# Nanobody edits against an Aeromicrobium Topo IIA-type catalytic domain-containing protein

Target sequence: MDDEAHEYTDDDVRRILERLHILQALHDALQRWREVTDVIHSSTSEKHARGRLREFMGFDDVQAQAVMDIQVRRATAEDRERIRRDLDRMKDELAIALEQRRRRRP

Starting nanobody, numbered sequentially: EVQLVESGGGLVQAGGSLRLSCVASGIYQFHFMVAWYRQPPGNERDWVATIIGDFTTQADSVKGRFTVSRDNAKNTLYLQMNSLEPEDTATYYCWDLLRDIWGQGTLVTVSS

A model of the two together, with the target as the first chain:
């Protein structure tokens, strides 16, 4: 009996991956917040800033856009730690989901 | 546009080691959400290991024997496979999880 197992569908895995993709970028940007804000402040436009963030941080367009939308209040140590904990939790969930899907295959 | 190319497969004796590489080309966004899968002969593909950022995890069947690492400067992901067993014989693929892009695979054969 597997009372605590959640059945993970392909859609569940995709949603986890999409959320991890964004959350990872937010975490990385907040860890280097001063560098990120310097890049933005020295850019001529939002488009210019997103392009520079993509090169500087290795982000794609969706990640760079999410980082541009960060509210400054999220840069506190408490909020950065909350993001890190959420990120770790979701990485653990992904590992469970991928292992479960392997075990369910014929 | 973005392509993944696996390499490093070959024939190896049981107990041996191999290191597989997965090289990404195209846009410089070989980011940190990549997995290794394998397809044993006559079977469906199975998850082997995943890397997300600095986080790595492996399937129970390869835990302690396989390690994932990356070199961002070279847009390359590695799968170090130690203590290989005949049951590890498979075509190994790298998969960009978010973009749903697969490489063409590299064959690993482990003989008894």
């Amino acid at each position: 009996m597997d009372d605590e197992a959640h059945e993970y569908t392909d859609d569940d895995v995709r949603r986890i991956l999409e959320r991890l993709h964004i959350l990872q970028a937010l975490h990385d940007a907040l860890q280097r917040w001063r560098e990120v804000t310097d890049v933005i402040h020295s850019s001529t436009s939002e488009k210019h800033a997103r392009g520079r963030l993509r090169e500087f941080m290795g982000f794609d367009d969706v990640q760079a856009q999410a980082v541009m939308d960060i509210q400054v209040r999220r840069a506190t140590a408490e909020d950065r730690e909350r993001i890190r904990r959420d990120l770790d939790r979701m990485k653990d969930e992904l590992a469970i989901a991928l292992e479960q899907r392997r075990r369910r295959r014929p | 546009e973005v392509q993944l190319v696996e390499s490093g497969g070959g024939l190896v004796q049981a107990g041996g080691s191999l290191r597989l590489s997965c090289v990404a080309s195209g846009i410089y966004q070989f980011h940190f959400m990549v997995a290794w899968y394998r397809q044993p002969p006559g079977n469906e593909r199975d998850w082997v290991a995943t890397i997300i950022g600095d986080f790595t995890t492996q399937a129970d069947s390869v835990k302690g024997r396989f390690t994932v690492s990356r070199d961002n400067a070279k847009n390359t992901l590695y799968l170090q496979m130690n203590s290989l067993e005949p049951e590890d014989t498979a075509t190994y693929y790298c998969w960009d999880l978010l973009r749903d892009i697969w490489g063409q695979g590299t064959l690993v054969t482990v003989s008894s």

All structures and outcomes were computed rather than measured, with each effect judged by comparing predicted interfaces.

## 1. I52L/Q58Y

The first candidate edited Ile52 and Gln58 in CDR2. The starting design, serving as the reference, could not be placed reliably on the target, so neither residue had known partners. Predicted affinity was lower. The candidate's placement was also uncertain, leaving no contacts to explain the decline.

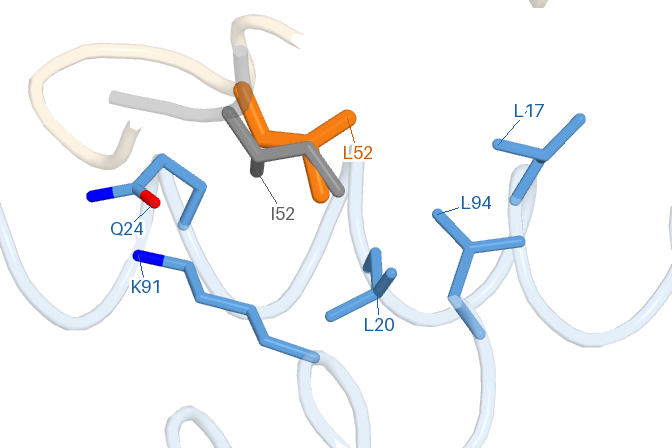
I52L near target Leu20, Gln24 and Lys91, with the old side chain gray, the new one orange and target residues blue. Dashes in these pictures mark polar contacts in a single prediction; the text counts only contacts that most of the models share.

## 2. L97K/R99E

In CDR3, Leu97 gained a positive charge and Arg99 had its charge reversed; neither had an established contact. The candidate scored below the reference. No dependable binding mode emerged to show why.

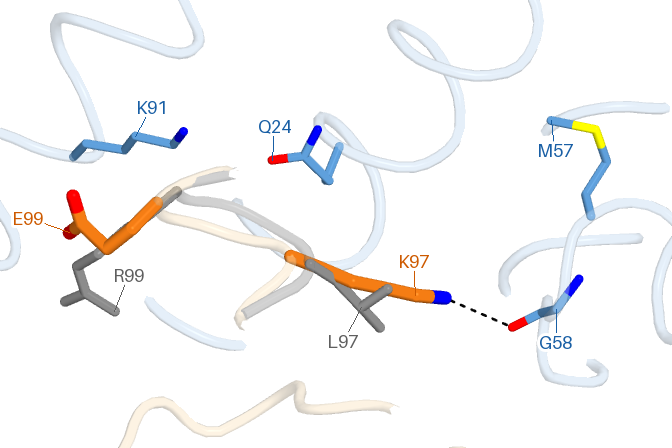
L97K/R99E near target Gln24, Met57 and Gly58, with the old binder laid onto the new pose.

## 3. D54S/F55I/W95F

These edits removed a charge and an aromatic ring from CDR2 and shrank Trp95 in CDR3, all at positions without known partners. The combination was computed to be unfavorable. Its orientation remained unresolved, and so did the cause.

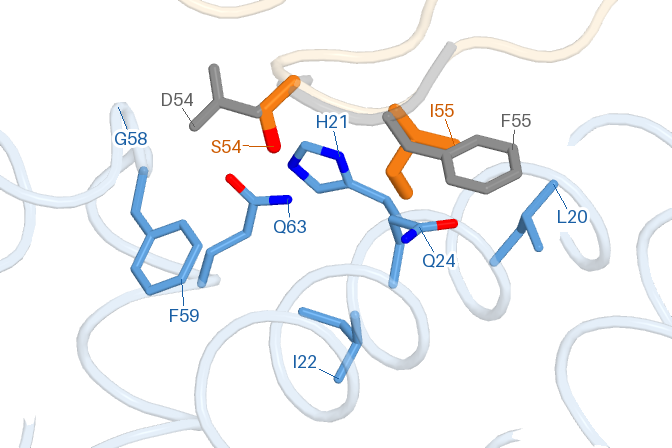
F55I and D54S near target His21, Gln24 and Phe59, with the old binder laid onto the new pose.

## 4. F32W/M33S/L98F

Larger aromatic residues replaced Phe32 in CDR1 and Leu98 in CDR3, while Met33 became a small polar serine. None of the originals had assignable contacts. Predicted affinity was lower, again without a trustworthy complex to interpret, and the starting design remained the reference.

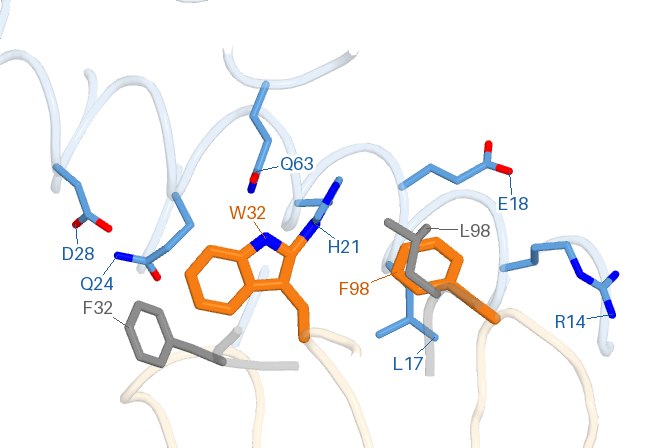
L98F and F32W near target Leu17, His21 and Gln63.

## 5. Q29L/F32K/M33V

This candidate changed Gln29, Phe32 and Met33 of CDR1, whose partners were still undefined. It scored far above the starting design and became the reference.

A defined binding mode now appeared. Binder Lys32 lay against target His21 and Gln63 and hydrogen-bonded to Gln63 and the Gly58 backbone. Binder Val33 met the helical target residues Leu17 and Leu20, while Leu29 made no consistent contact. Lysine can donate hydrogen bonds that phenylalanine cannot, and a compact valine plausibly suited the leucine patch, although no edit's contribution was isolated.

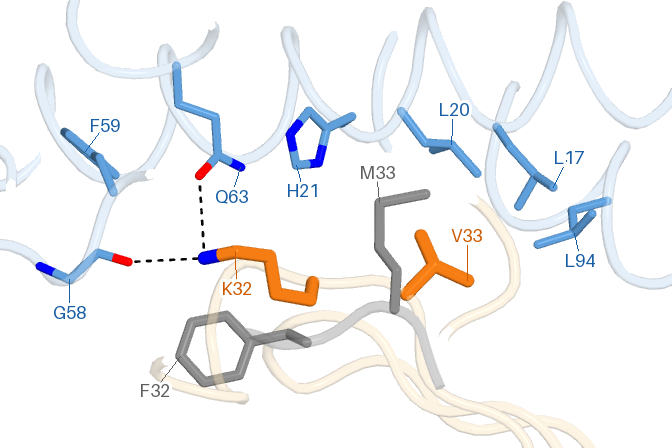
F32K and M33V near target Leu17, Leu20, His21, Gly58 and Gln63.

## 6. H31T/L98F

Binder His31 sat against target Asp28, Met57, Gly58 and Phe59. It hydrogen-bonded to Asp28 and the Met57 backbone, and through its own backbone to Gln63. Binder Leu98 covered target Leu17, Glu18 and His21. Replacing them with threonine and phenylalanine was computed to be strongly unfavorable.

The binding mode became uncertain. Threonine may have been too short to span the histidine's partners, or phenylalanine may have fitted the helix poorly.

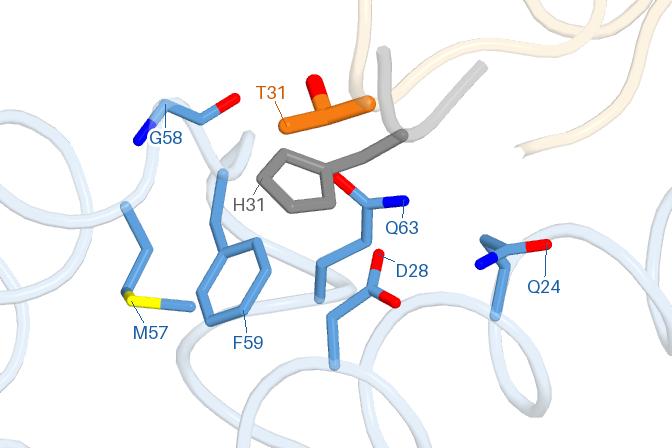
H31T near target Asp28, Met57 and Gly58, with the candidate laid onto the earlier pose.

## 7. I52N/G53Q/L98M

Binder Ile52 contacted target Leu20, Gln24 and Lys91, with a backbone hydrogen bond to Lys91, and neighboring Gly53 grazed Gln24. Both became polar amides, while binder Leu98, on target Leu17, Glu18 and His21, became methionine. Predicted affinity was much lower.

No reliable placement survived. Asparagine was probably a poor partner for target Leu20, but added bulk at binder position 53 or the more flexible methionine could also have been responsible.

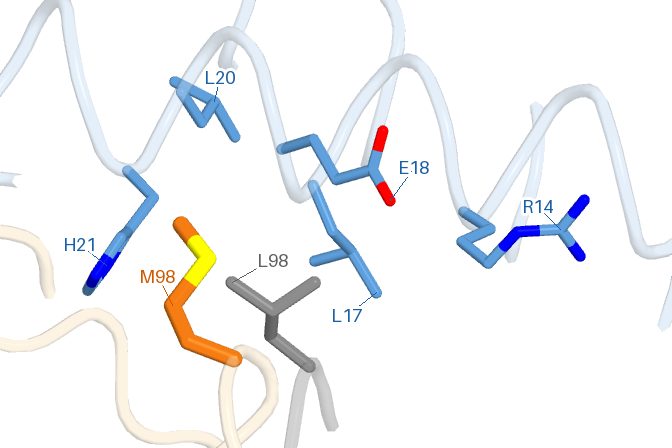
L98M near target Leu17, Glu18 and His21.

## 8. Y28M/H31S

Methionine replaced binder Tyr28, which rested on target Gly58, and serine replaced His31, which linked target Asp28 to the Met57–Phe59 segment. The candidate scored far below the reference.

Its position on the target was unresolved. Both edits removed a ring from beside the same target loop, which may have left CDR1 without enough support.

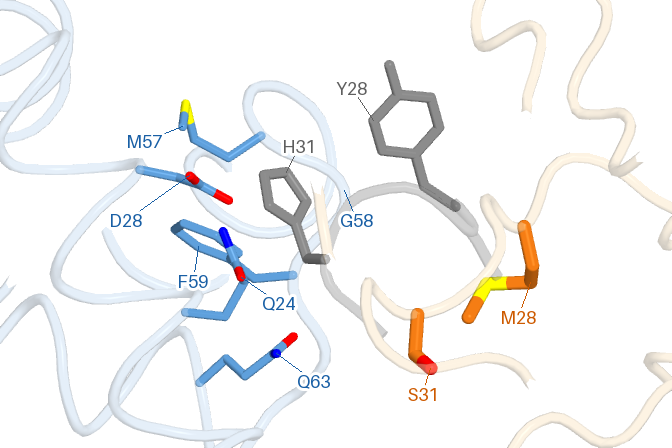
H31S/Y28M near target Asp28, Gly58 and Phe59, with the candidate laid onto the earlier pose.

## 9. I52L/T57V

Two conservative CDR2 edits altered Ile52, in contact with target Leu20, Gln24 and Lys91, and Thr57, in contact with target Ala95. Predicted affinity was higher, and this candidate became the reference.

Leu52 and Val57 kept those packing partners, although the backbone hydrogen bond to Lys91 was no longer seen. Framework Trp47 gained contact with target Arg102. Exchanging threonine's hydroxyl for a methyl group may have suited the nonpolar Ala95. I52L had also appeared in the unfavorable first candidate, with a different background and accompanying edit, so its own effect remained unknown.

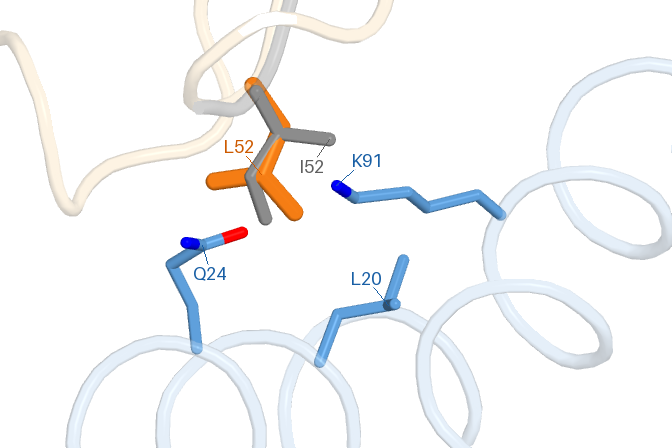
I52L near target Leu20, Gln24 and Lys91.

## 10. L52W/R99F

Aromatic residues replaced binder Leu52, which met target Leu20, Gln24 and Lys91, and binder Arg99, which formed a salt bridge with target Asp60. The pair was computed to be strongly unfavorable.

Trp52 kept Leu20 and Lys91 but exchanged Gln24 for Leu94, and Phe99 lay on His21 with no salt bridge. Binder Phe55 reached target Asp88, while binder Trp47 and Ala59 both lost Arg102. The bulky tryptophan may have shifted the nanobody along the helix, and the new packing apparently did not make up for the lost contacts.

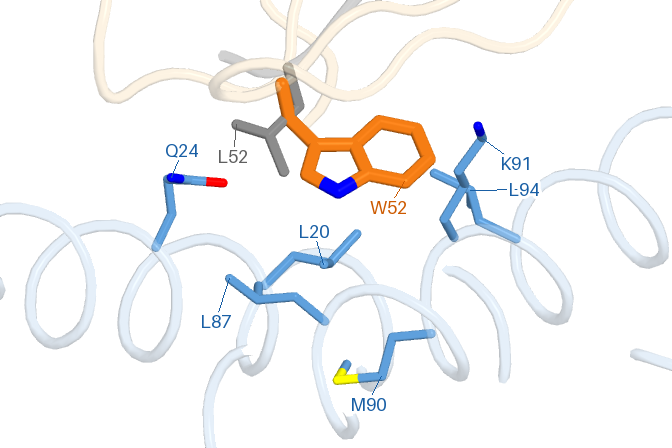
L52W near target Leu20, Gln24, Lys91 and Leu94.

## 11. L52H/F55M/L98N

This candidate edited three hydrophobic binder residues: Leu52 on target Leu20, Gln24 and Lys91; Phe55 on Lys91; and Leu98 on Leu17, Glu18 and His21. It scored far below the reference.

The complex could no longer be modelled with confidence. Histidine and asparagine would put polar groups against target leucines, a plausible cost, though the loss of the Phe55 ring could have contributed.

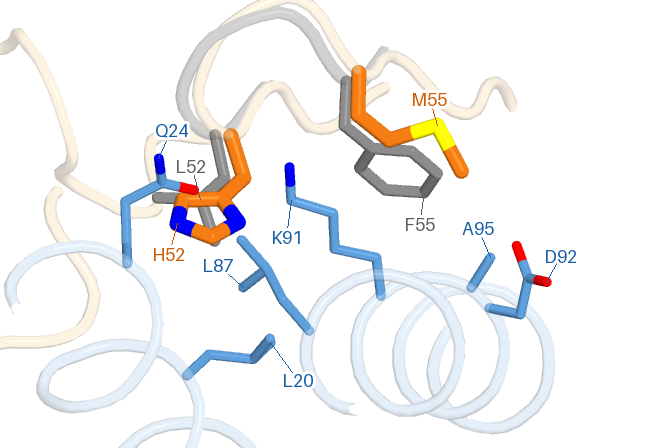
F55M and L52H near target Leu20, Gln24 and Lys91, with the candidate laid onto the earlier pose.

## 12. H31S/L98F

Serine replaced binder His31, which hydrogen-bonded to target Asp28, Met57 and Gln63 and touched Gly58 and Phe59. Phenylalanine replaced binder Leu98 over target Leu17, Glu18 and His21. Predicted affinity was much lower.

The binding mode was again undefined. H31S had given a similar result in candidate 8 with Leu98 intact, which pointed toward the histidine's importance without clearing L98F.

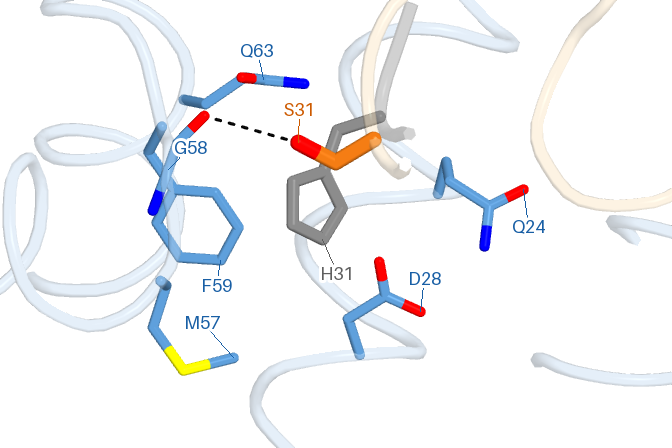
H31S near target Asp28, Met57, Gly58 and Gln63.

## 13. A59P/R99Y

Binder Ala59, touching target Arg102, became proline, and binder Arg99, paired with target Asp60, became tyrosine. The candidate scored below the reference.

Pro59 retained Arg102. Tyr99 lay against His21 and hydrogen-bonded to both His21 and Asp60, and binder Thr50 gained target Leu98. However, binder Lys32 lost its bond to the Gly58 backbone, binder Asp46 lost Arg102, and binder Asp60 lost its backbone bond to target Glu99.

Neutral hydrogen bonds may have only partly replaced the salt bridge, consistent with the larger decline in the phenylalanine-containing candidate 10. Proline could also have disturbed the adjacent backbone.

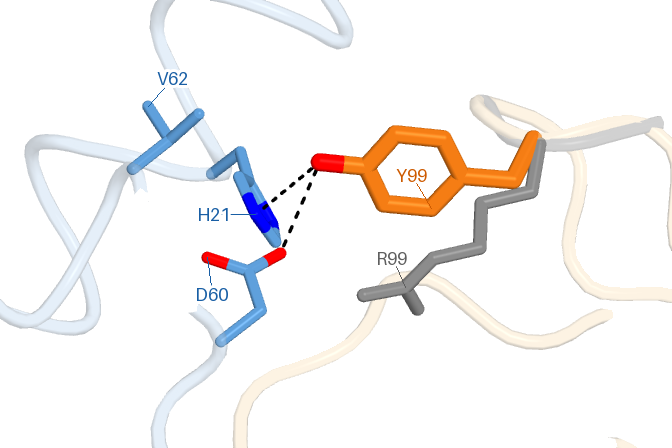
R99Y near target His21, Asp60 and Val62.

## 14. Y28F/V33N

These edits removed the hydroxyl of binder Tyr28, beside target Gly58, and put an amide in place of Val33, on target Leu17 and Leu20. The result was computed to be strongly unfavorable.

No dependable placement remained. Because Y28F preserved the ring, the likelier cause was asparagine facing leucine side chains that offer no hydrogen bonds, though the edits were not separated.

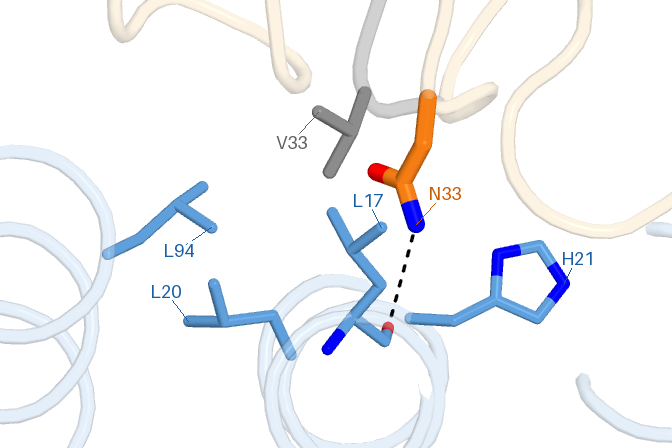
V33N near target Leu17, Leu20 and His21.

## 15. F30S/F55R

Binder Phe30, which only brushed target Asp28, became serine, and Phe55, resting on target Lys91, became arginine. Predicted affinity was lower.

Ser30 hydrogen-bonded to the target backbone at Met57 and Gly58, while Arg55 kept Lys91 and formed a salt bridge with Asp92. Binder Tyr28 gained a hydrogen bond to target Glu55, and Leu52 a backbone bond to Lys91. However, Leu52 lost target Leu20 and Gln24, and His31 lost Gly58. The added polar interactions, which compete with water, may have been worth less than the packing given up.

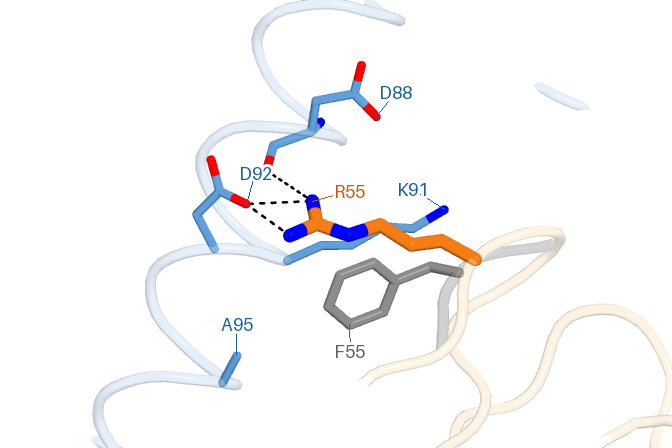
F55R near target Asp88, Lys91 and Asp92.

## 16. H31T/L98F

The edits of candidate 6 were applied to the current reference, where binder His31 still engaged target Asp28, Met57–Phe59 and Gln63, and binder Leu98 still met Leu17, Glu18 and His21. The candidate scored far below the reference.

Its orientation was indeterminate, suggesting that the CDR2 edits did not compensate for changing these two residues.

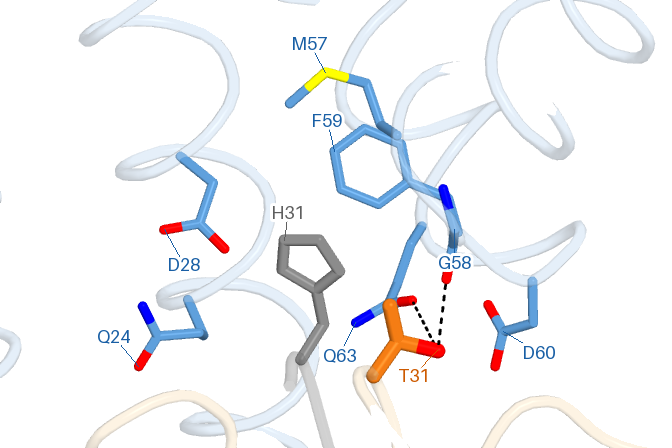
H31T near target Asp28, Met57, Gly58 and Gln63.

## Final design

Candidate 9 was the best overall, carrying Q29L/F32K/M33V/I52L/T57V. Its predicted affinity was much higher than that of the starting design, and its interface was modelled with moderate confidence.

Final sequence: EVQLVESGGGLVQAGGSLRLSCVASGIYLFHKVVAWYRQPPGNERDWVATILGDFTVQADSVKGRFTVSRDNAKNTLYLQMNSLEPEDTATYYCWDLLRDIWGQGTLVTVSS

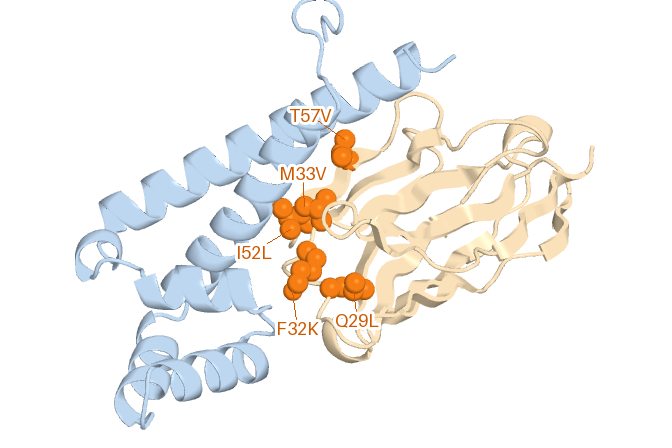
The final complex, with the target pale blue, the binder pale orange and side chains that differ from the start as orange spheres.

## What the predictions favored

The predictions favored medium-sized aliphatic side chains against the target's Leu17–Gln24 helical face, supplied by binder Val33, Leu52, Leu97 and Leu98. Beside this patch, they favored polar residues with enough reach: binder His31 for target Asp28 and the Met57 backbone, Lys32 for Gln63 and the Gly58 backbone, and a positively charged Arg99 for target Asp60.

On the target's Lys91–Arg103 helix, the preferred design placed aromatic Phe55 on Lys91 and small nonpolar Val57 and Ala59 on Ala95 and Arg102. Unedited framework residues extended this surface, with Trp47 on target Leu98, Glu99 and Arg102, and binder Asp60 salt-bridged to Arg103 despite lying near the like-charged Glu99.

The predictions argued against shortening binder His31, polar residues at 33, 52 or 98, large rings at 52 or 98, removing the charge at 99, and trading packing for extra polar bonds. Every candidate combined edits, so these position-specific preferences remained inferences.